Designing a minibinder for an ASCH domain-containing protein

The site on this ASCH domain-containing protein posed a problem of mixed chemistry. A helix bearing leucine and alanine lay beside a loop of glycines and charged residues, so a 76-residue binder had to accommodate nonpolar surface, exposed backbone and charge within a small area.

Target sequence: MWPRIDGLRSLALGTPGELRARLNSLVLAGAKTATAGLTDEYAEEGEELEHVGERLALVDDHDAPVGVVEVTGVDVVRFAEVPWDFARSEGEGDRSIEEWRAGHAAYWARVGTPVTDDSQIVCVRFRLVSARG

Starting binder sequence: GASEEEIERIAEEIVRAVEAGDDARVDELMERLLSEYKDDREVIREVMVRVVERLKEIDNDLGYDLAEKYAPKVNQ

The predicted pose of the binder on its target:
Amino acid sequence: MWPRIDGLRSLALGTPGELRARLNSLVLAGAKTATAGLTDEYAEEGEELEHVGERLALVDDHDAPVGVVEVTGVDVVRFAEVPWDFARSEGEGDRSIEEWRAGHAAYWARVGTPVTDDSQIVCVRFRLVSARG
Amino acid sequence: GASEEEIERIAEEIVRAVEAGDDARVDELMERLLSEYKDDREVIREVMVRVVERLKEIDNDLGYDLAEKYAPKVNQ
């Protein structure tokens, strides 16, 4: 199960280190309002999907909160069917859905959870509620 | 709010200043964006999404570096 920080489920973006810091900065600067996960990861952790209105603690490498986000949407879609408007909302600079898919496939392969077209992606949309408070 | 045309113009100015290495101009433009739209985070988001997209075409790190520098100011 993922840590709870002040009663909120944690949101730990990317891998620890530089990538996490960069992704957190995109959320805090307003560019990133979505994140993609794998249903297999939720199942492995024993976690249910997030729900609209749920607040999450955005965390650094030490599980210290750097912000709070509120979930505004949750969808599960096939990797090949992730829509561009979601991918653009991830705010990571992808210029097309093809770029988003290539980057995320590479990321998931690198972390040992490679995807196929049929892999089930949890598409979480959110808005920043507060920075470190 | 702001029109799509105004959002695009602001994003373009920021990208050009970053490309030119004009740090003082980048600071001025970012401070203006954050102060003028402090109560309209959707405009800030729309600008920042475009800036990150355009900066990635130039150098993969530029958008991240900008976000890291200004993240505290966006949330004030």
């Amino acid at each position: 199960m993922w840590p709870r920080i002040d009663g909120l489920r944690s949101l730990a973006l990317g891998t620890p280190g530089e990538l996490r810091a960069r992704l957190n900065s995109l959320v805090l600067a307003g560019a990133k309002t979505a994140t993609a996960g794998l249903t297999d990861e939720y199942a492995e952790e024993g976690e249910e999907l997030e729900h609209v209105g749920e607040r999450l603690a955005l965390v650094d490498d030490h599980d210290a909160p750097v912000g709070v986000v509120e979930v505004t949407g949750v969808d599960v879609v096939r990797f090949a069917e992730v829509p561009w408007d979601f991918a653009r909302s991830e705010g990571e600079g992808d210029r097309s859905i093809e770029e988003w898919r290539a980057g995320h496939a590479a990321y998931w392969a690198r972390v040992g959870t490679p995807v196929t077209d049929d892999s089930q992606i949890v598409c979480v949309r959110f808005r920043l509620v507060s920075a470190r408070g | 709010g702001a029109s799509e045309e105004e959002i695009e113009r602001i994003a373009e100015e920021i990208v050009r200043a970053v490309e030119a290495g004009d740090d003082a101009r980048v600071d001025e433009l970012m401070e203006r964006l954050l102060s003028e739209y402090k109560d309209d985070r959707e405009v800030i988001r729309e600008v920042m999404v475009r800036v990150v997209e355009r900066l990635k075409e130039i150098d993969n790190d530029l958008g991240y570096d900008l976000a890291e520098k200004y993240a505290p100011k966006v949330n004030q």

The binder began with its third and fourth helices against the target. All structures and binding effects described here were computed, and none was measured. Each variant was made from, and compared with, the best design so far, called the incumbent.

(1) K56M changed a lysine in the binder's third helix that lay against target Gly93 and formed a salt bridge with Asp94. The predicted call was far better, and the variant became the incumbent. The pose shifted: Met56 packed against target Leu26, Glu92 and Gly93, and made a backbone hydrogen bond to Arg95. Binder Met48, Val49 and Val52 found new contacts along target Ala29 to Ala31, while some earlier ones lapsed. A flexible nonpolar chain reaching Leu26 was probably worth more than the salt bridge.

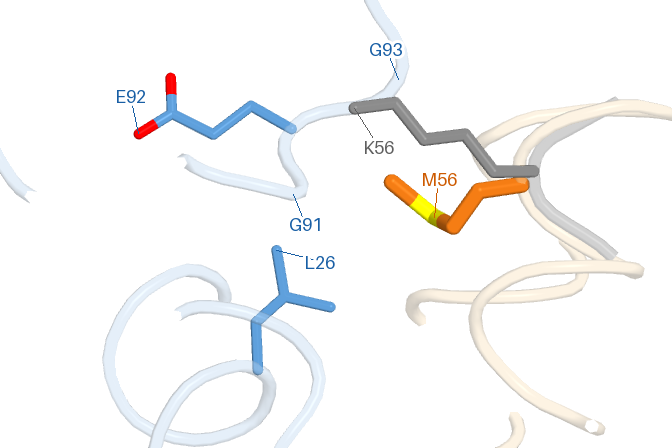
K56M near target Leu26 and Gly91 to Gly93, with the old binder laid onto the new pose; close-ups show the old side chain in gray, the new in orange and target residues in blue. The close-ups each come from a single predicted structure, whose polar contacts are dashed; the text follows the consensus of the predictions, so the two can differ.

(2) Y64N replaced a tyrosine in the fourth helix that rested on target Arg22 and Leu26. The change was annotated as affinity-reducing in the prediction. The binder adopted a different pose, with Asn64 hydrogen-bonded to target Ser25. A small amide presumably could not cover the surface that the ring had covered.

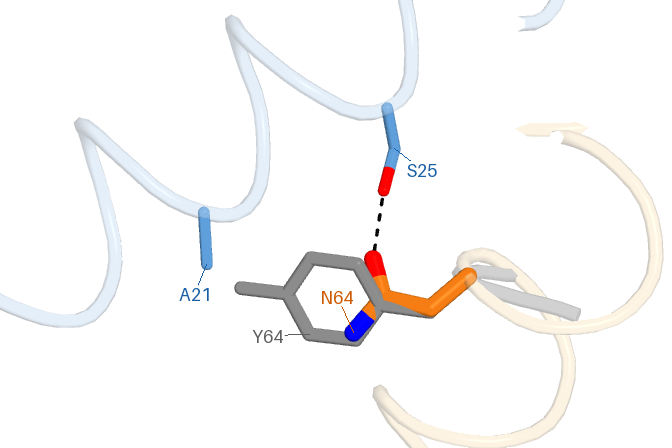
Y64N near target Ala21 and Ser25, with the old binder laid onto the new pose.

(3) Y64H put histidine in place of the same tyrosine over target Arg22 and Leu26. Predicted affinity stood below that of the incumbent. Again the pose differed, and the new residue hydrogen-bonded to target Ser25. Aromaticity alone seemed insufficient when the ring was smaller and more polar.

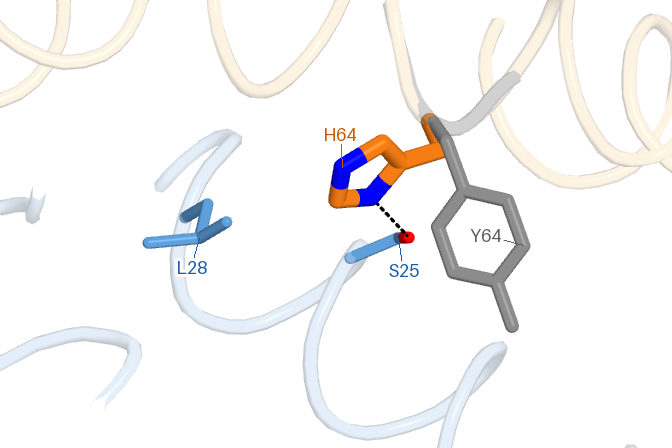
Y64H near target Ser25 and Leu28, with the old binder laid onto the new pose.

(4) D65E lengthened a fourth-helix aspartate that formed a salt bridge with target Arg22. The computed call was no real difference, so Asp65 stayed. Glu65 made no persistent contact with the target, suggesting that this salt bridge contributed little.

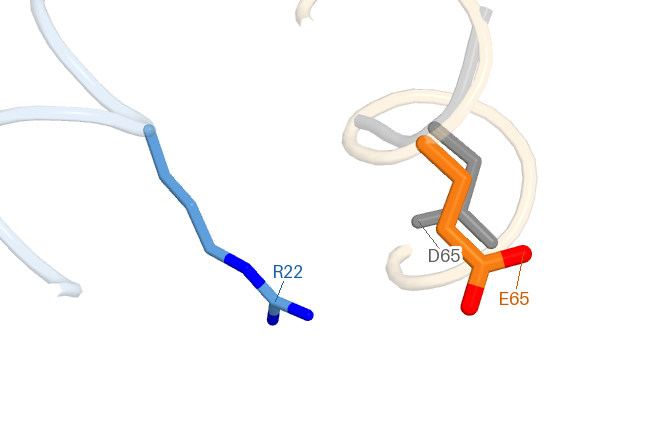
D65E beside target Arg22.

(5) N75R altered an asparagine near the binder's C-terminus that hydrogen-bonded to the backbone of target Leu28 and touched Ala131. The predicted annotation was strongly affinity-reducing. No reliable pose emerged, so there were no new contacts to interpret. Arginine may have been too long to reproduce the short amide's bond.

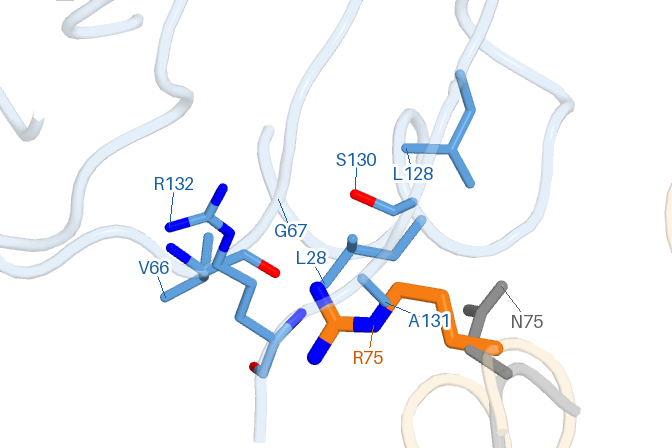
N75R near target Leu28, Leu128 and Ala131, with the variant laid onto the earlier design's pose.

(6) N75L substituted a nonpolar residue of similar size for the asparagine bonded to the target's Leu28 backbone. Modelled affinity fell far below the incumbent's. Leu75 packed against target Leu28, Leu128 and Ala131, but its side chain could form no hydrogen bond. Taken with N75R, this suggested that a precisely placed polar group mattered more here than added nonpolar contact.

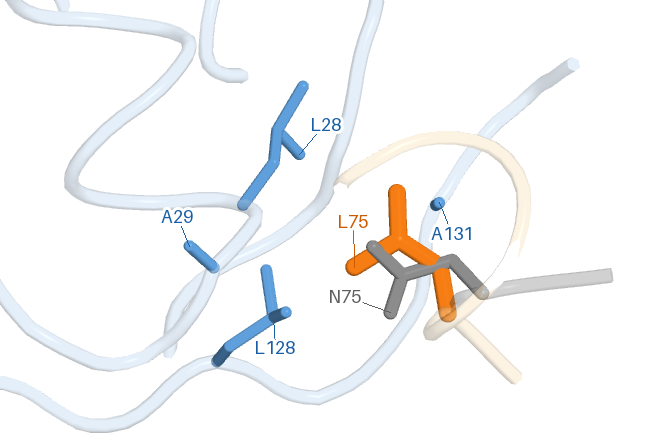
N75L among target Leu28, Ala29, Leu128 and Ala131.

(7) Y64F removed the hydroxyl from the ring lying on target Arg22 and Leu26. The prediction called it about the same, and Tyr64 was retained. Phe64 kept both partners. The useful feature therefore appeared to be the six-membered ring, which can lie against both leucine and the flat end of arginine.

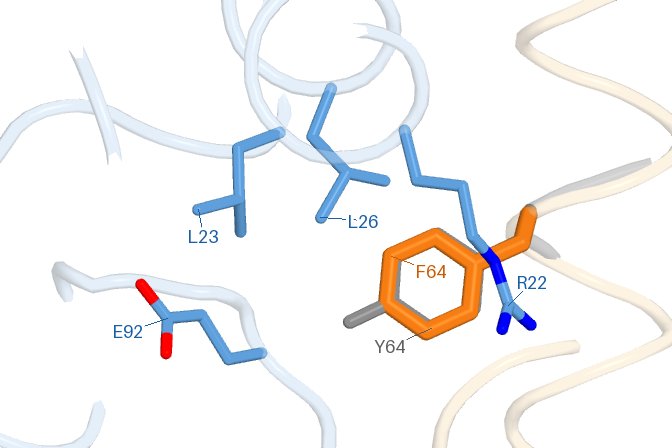
Y64F near target Arg22, Leu23, Leu26 and Glu92.

(8) M56L exchanged the methionine contacting target Leu26, Glu92, Gly93 and Arg95 for a branched residue. Its computed annotation was affinity-reducing. Leu56 retained only the contact with Gly93. Being nonpolar was apparently not enough, and the position seemed to need methionine's reach and flexibility as well.

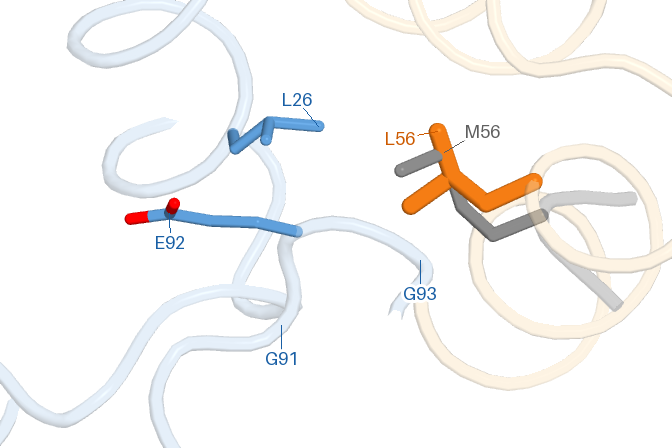
M56L near target Leu26 and Gly91 to Gly93.

(9) E57S shortened a third-helix glutamate that, in the incumbent, made a backbone hydrogen bond to target Arg95. Predicted affinity rose above the incumbent's, and the change was carried forward. Ser57 kept that bond, while binder Met56 lost its own to Arg95. The contacts did not explain the gain, although removing a negative charge near the target's acidic Glu92 and Asp94 may have helped.

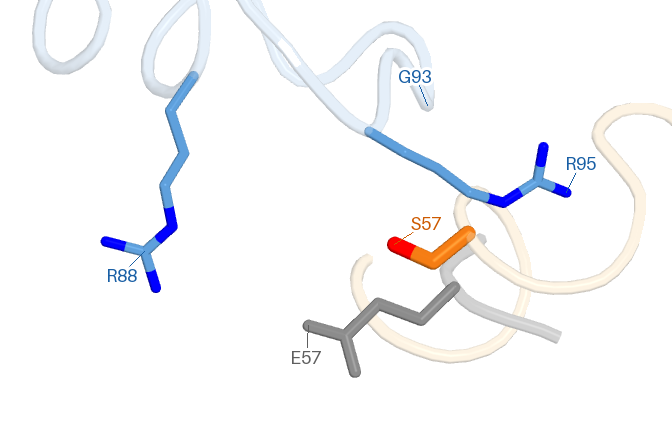
E57S near target Arg88, Gly93 and Arg95.

(10) E53F placed a ring in the third helix where glutamate only grazed target Ala31. The predicted call was worse. Phe53 packed against target Arg22, Leu26 and Glu92, but the pose shifted and binder Val52 lost its contact with Ala31. The ring may have competed for surface already served by binder Met56 and Tyr64.

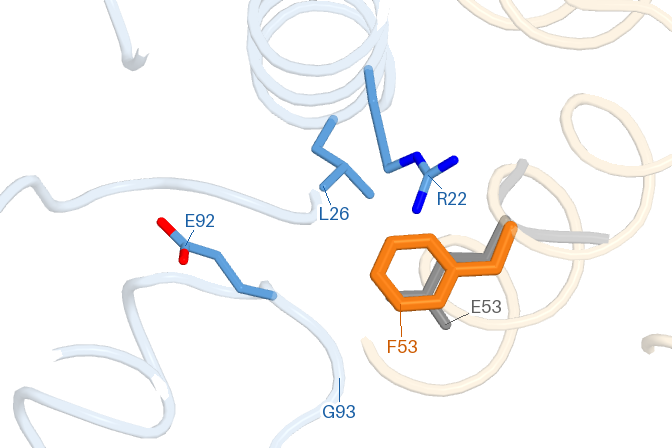
E53F near target Arg22, Leu26, Glu92 and Gly93, with the old binder laid onto the new pose.

(11) V49L enlarged a third-helix valine seated on target Gly30. It was annotated as reducing predicted affinity. Leu49 merely brushed target Ala31, Arg88 and Gly91. Binder Arg45 and Glu53 gained contacts with target Thr33 and Arg88, respectively, but binder Arg50 also came close to Arg88. The loss of a close fit and the meeting of positive charges probably outweighed those gains.

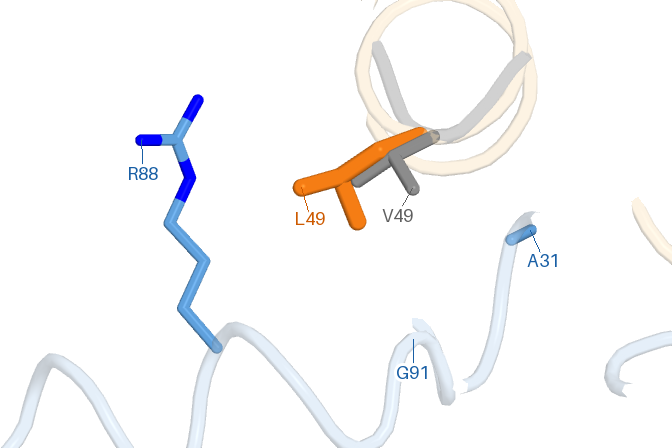
V49L near target Ala31, Arg88 and Gly91, with the old binder laid onto the new pose.

(12) A71L added bulk to a fourth-helix alanine that sat against target Leu28 and Ala29. Computed affinity stood far below that of the incumbent. The variant could not be placed on the target with confidence. The two helices probably approached too closely here to admit much more than a methyl group.

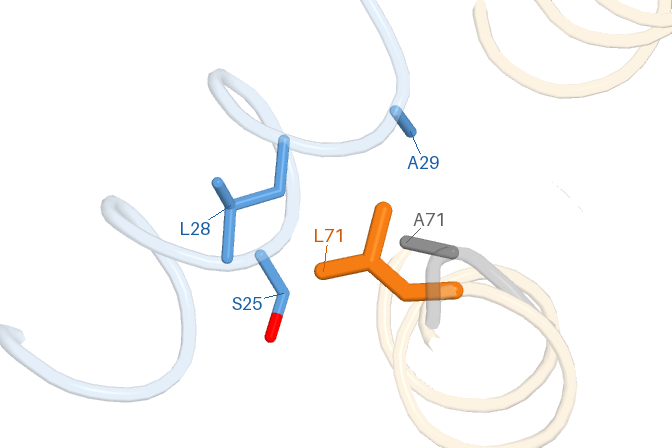
A71L near target Ser25, Leu28 and Ala29, with the variant laid onto the earlier design's pose.

(13) N60Y introduced tyrosine at a fourth-helix position where asparagine made only slight contact with target Glu92 and Gly93. The computed call was far worse. The modelling settled on no dependable pose, perhaps because a broad, rigid ring could not fit beside the target loop.

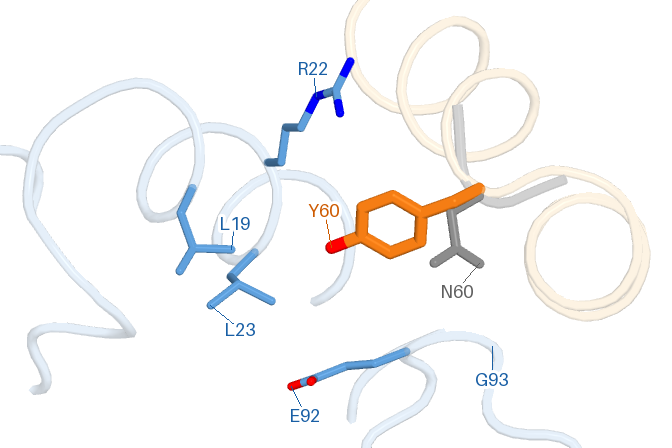
N60Y near target Leu19, Arg22, Leu23, Glu92 and Gly93, with the variant laid onto the earlier design's pose.

(14) N60K replaced the same asparagine, at the edge of target Glu92 and Gly93, with lysine. The predicted annotation was affinity-enhancing, and this variant became the incumbent. Lys60 hydrogen-bonded to the backbone of Glu92 and packed on Gly93, which binder Met56 no longer touched. Its slender chain probably delivered an amino group where asparagine could not reach, with a charge suited to the nearby acidic residues.

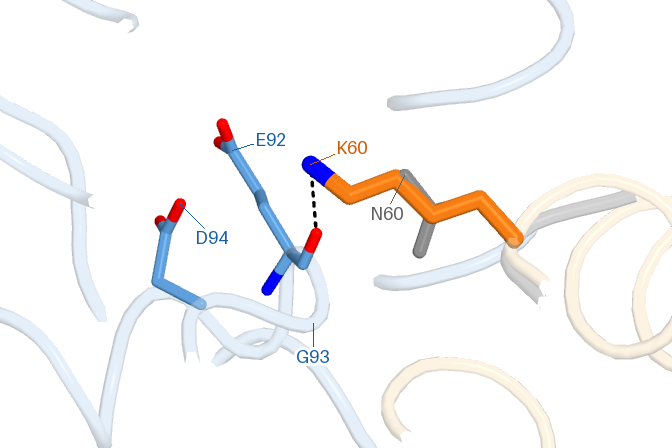
N60K beside target Glu92, Gly93 and Asp94.

(15) K60L put leucine in place of the lysine engaging the target's Glu92 backbone and Gly93. Predicted affinity dropped far below the incumbent's. The binder took another pose, in which Leu60 met target Glu18 and Ala21. Without a charged donor, the side chain presumably could no longer hold the loop.

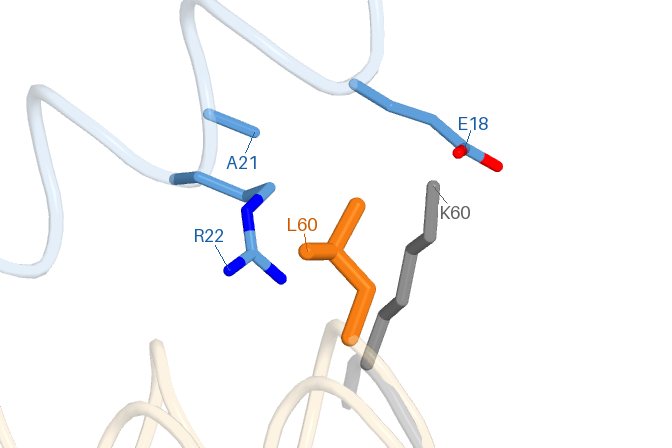
K60L near target Glu18, Ala21 and Arg22, with the old binder laid onto the new pose.

(16) Y64E substituted an acid for the ring covering target Arg22 and Leu26. The prediction called it far worse. In a different pose, Glu64 scarcely reached target Ala21 and Ser25 and formed no salt bridge with Arg22. As with asparagine and histidine, polarity seemed a poor substitute for broad nonpolar packing.

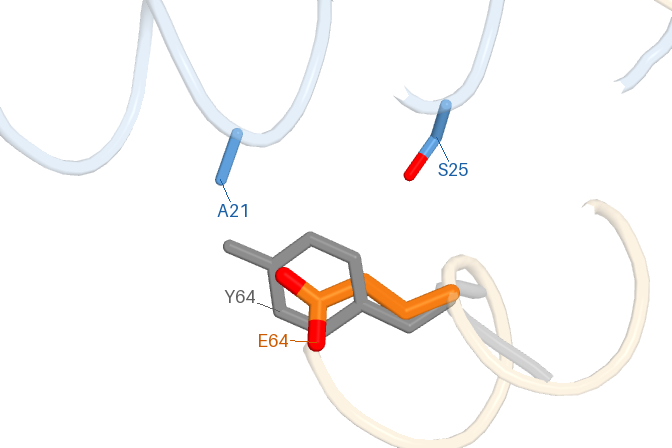
Y64E near target Ala21 and Ser25, with the old binder laid onto the new pose.

(17) A67F enlarged a fourth-helix alanine resting on target Ser25. Its modelled annotation was strongly affinity-reducing. The binder lay differently, with Phe67 against target Leu28 and Ala131. As at binder position 71, a large side chain probably prevented the helices from approaching closely.

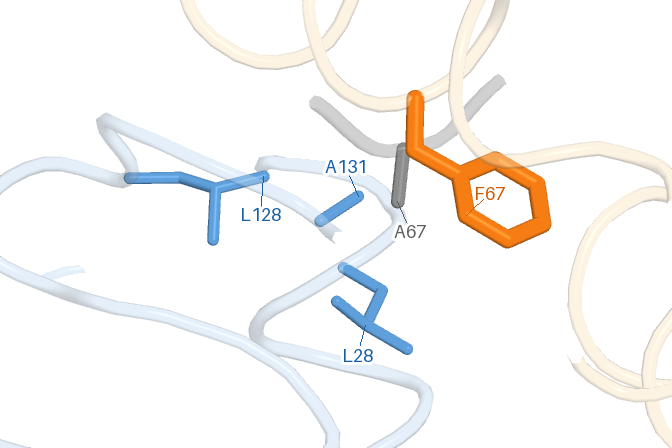
A67F near target Leu28, Leu128 and Ala131, with the old binder laid onto the new pose.

The best design overall was variant 14, carrying K56M/E57S/N60K. Its modelled interface was confident, and it was predicted to bind far better than the starting design.

Final binder sequence: GASEEEIERIAEEIVRAVEAGDDARVDELMERLLSEYKDDREVIREVMVRVVERLMSIDKDLGYDLAEKYAPKVNQ

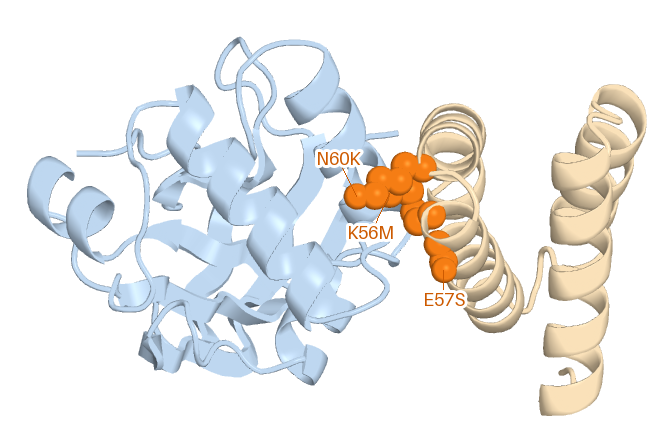
The final complex, with the target in pale blue, the binder in pale orange and the side chains that differ from the start as orange spheres.

Against this target, the predictions favored a binder that covered Leu26 from two positions, with a long, flexible methionine at 56 and a tyrosine or phenylalanine at 64 that also lay on target Arg22. They favored side chains that bonded to the target's backbone: lysine at binder position 60 for Glu92, and asparagine at 75 for Leu28. Compact residues were preferred where the chains came close, namely the binder's Ala67, Ala71 and Val49 against target Ser25, Leu28 to Ala29, and Gly30, respectively. Serine was preferred to glutamate at binder position 57, while the salt bridge from position 65 appeared dispensable.

The changes to avoid in the binder, by these predictions, were added bulk at 49, 53, 67 or 71, leucine or lysine at 56, smaller polar or acidic residues at 64, and replacement of the backbone-binding side chains at 60 and 75. New nonpolar contacts did not compensate when they displaced the binder or cost it one of those two hydrogen bonds.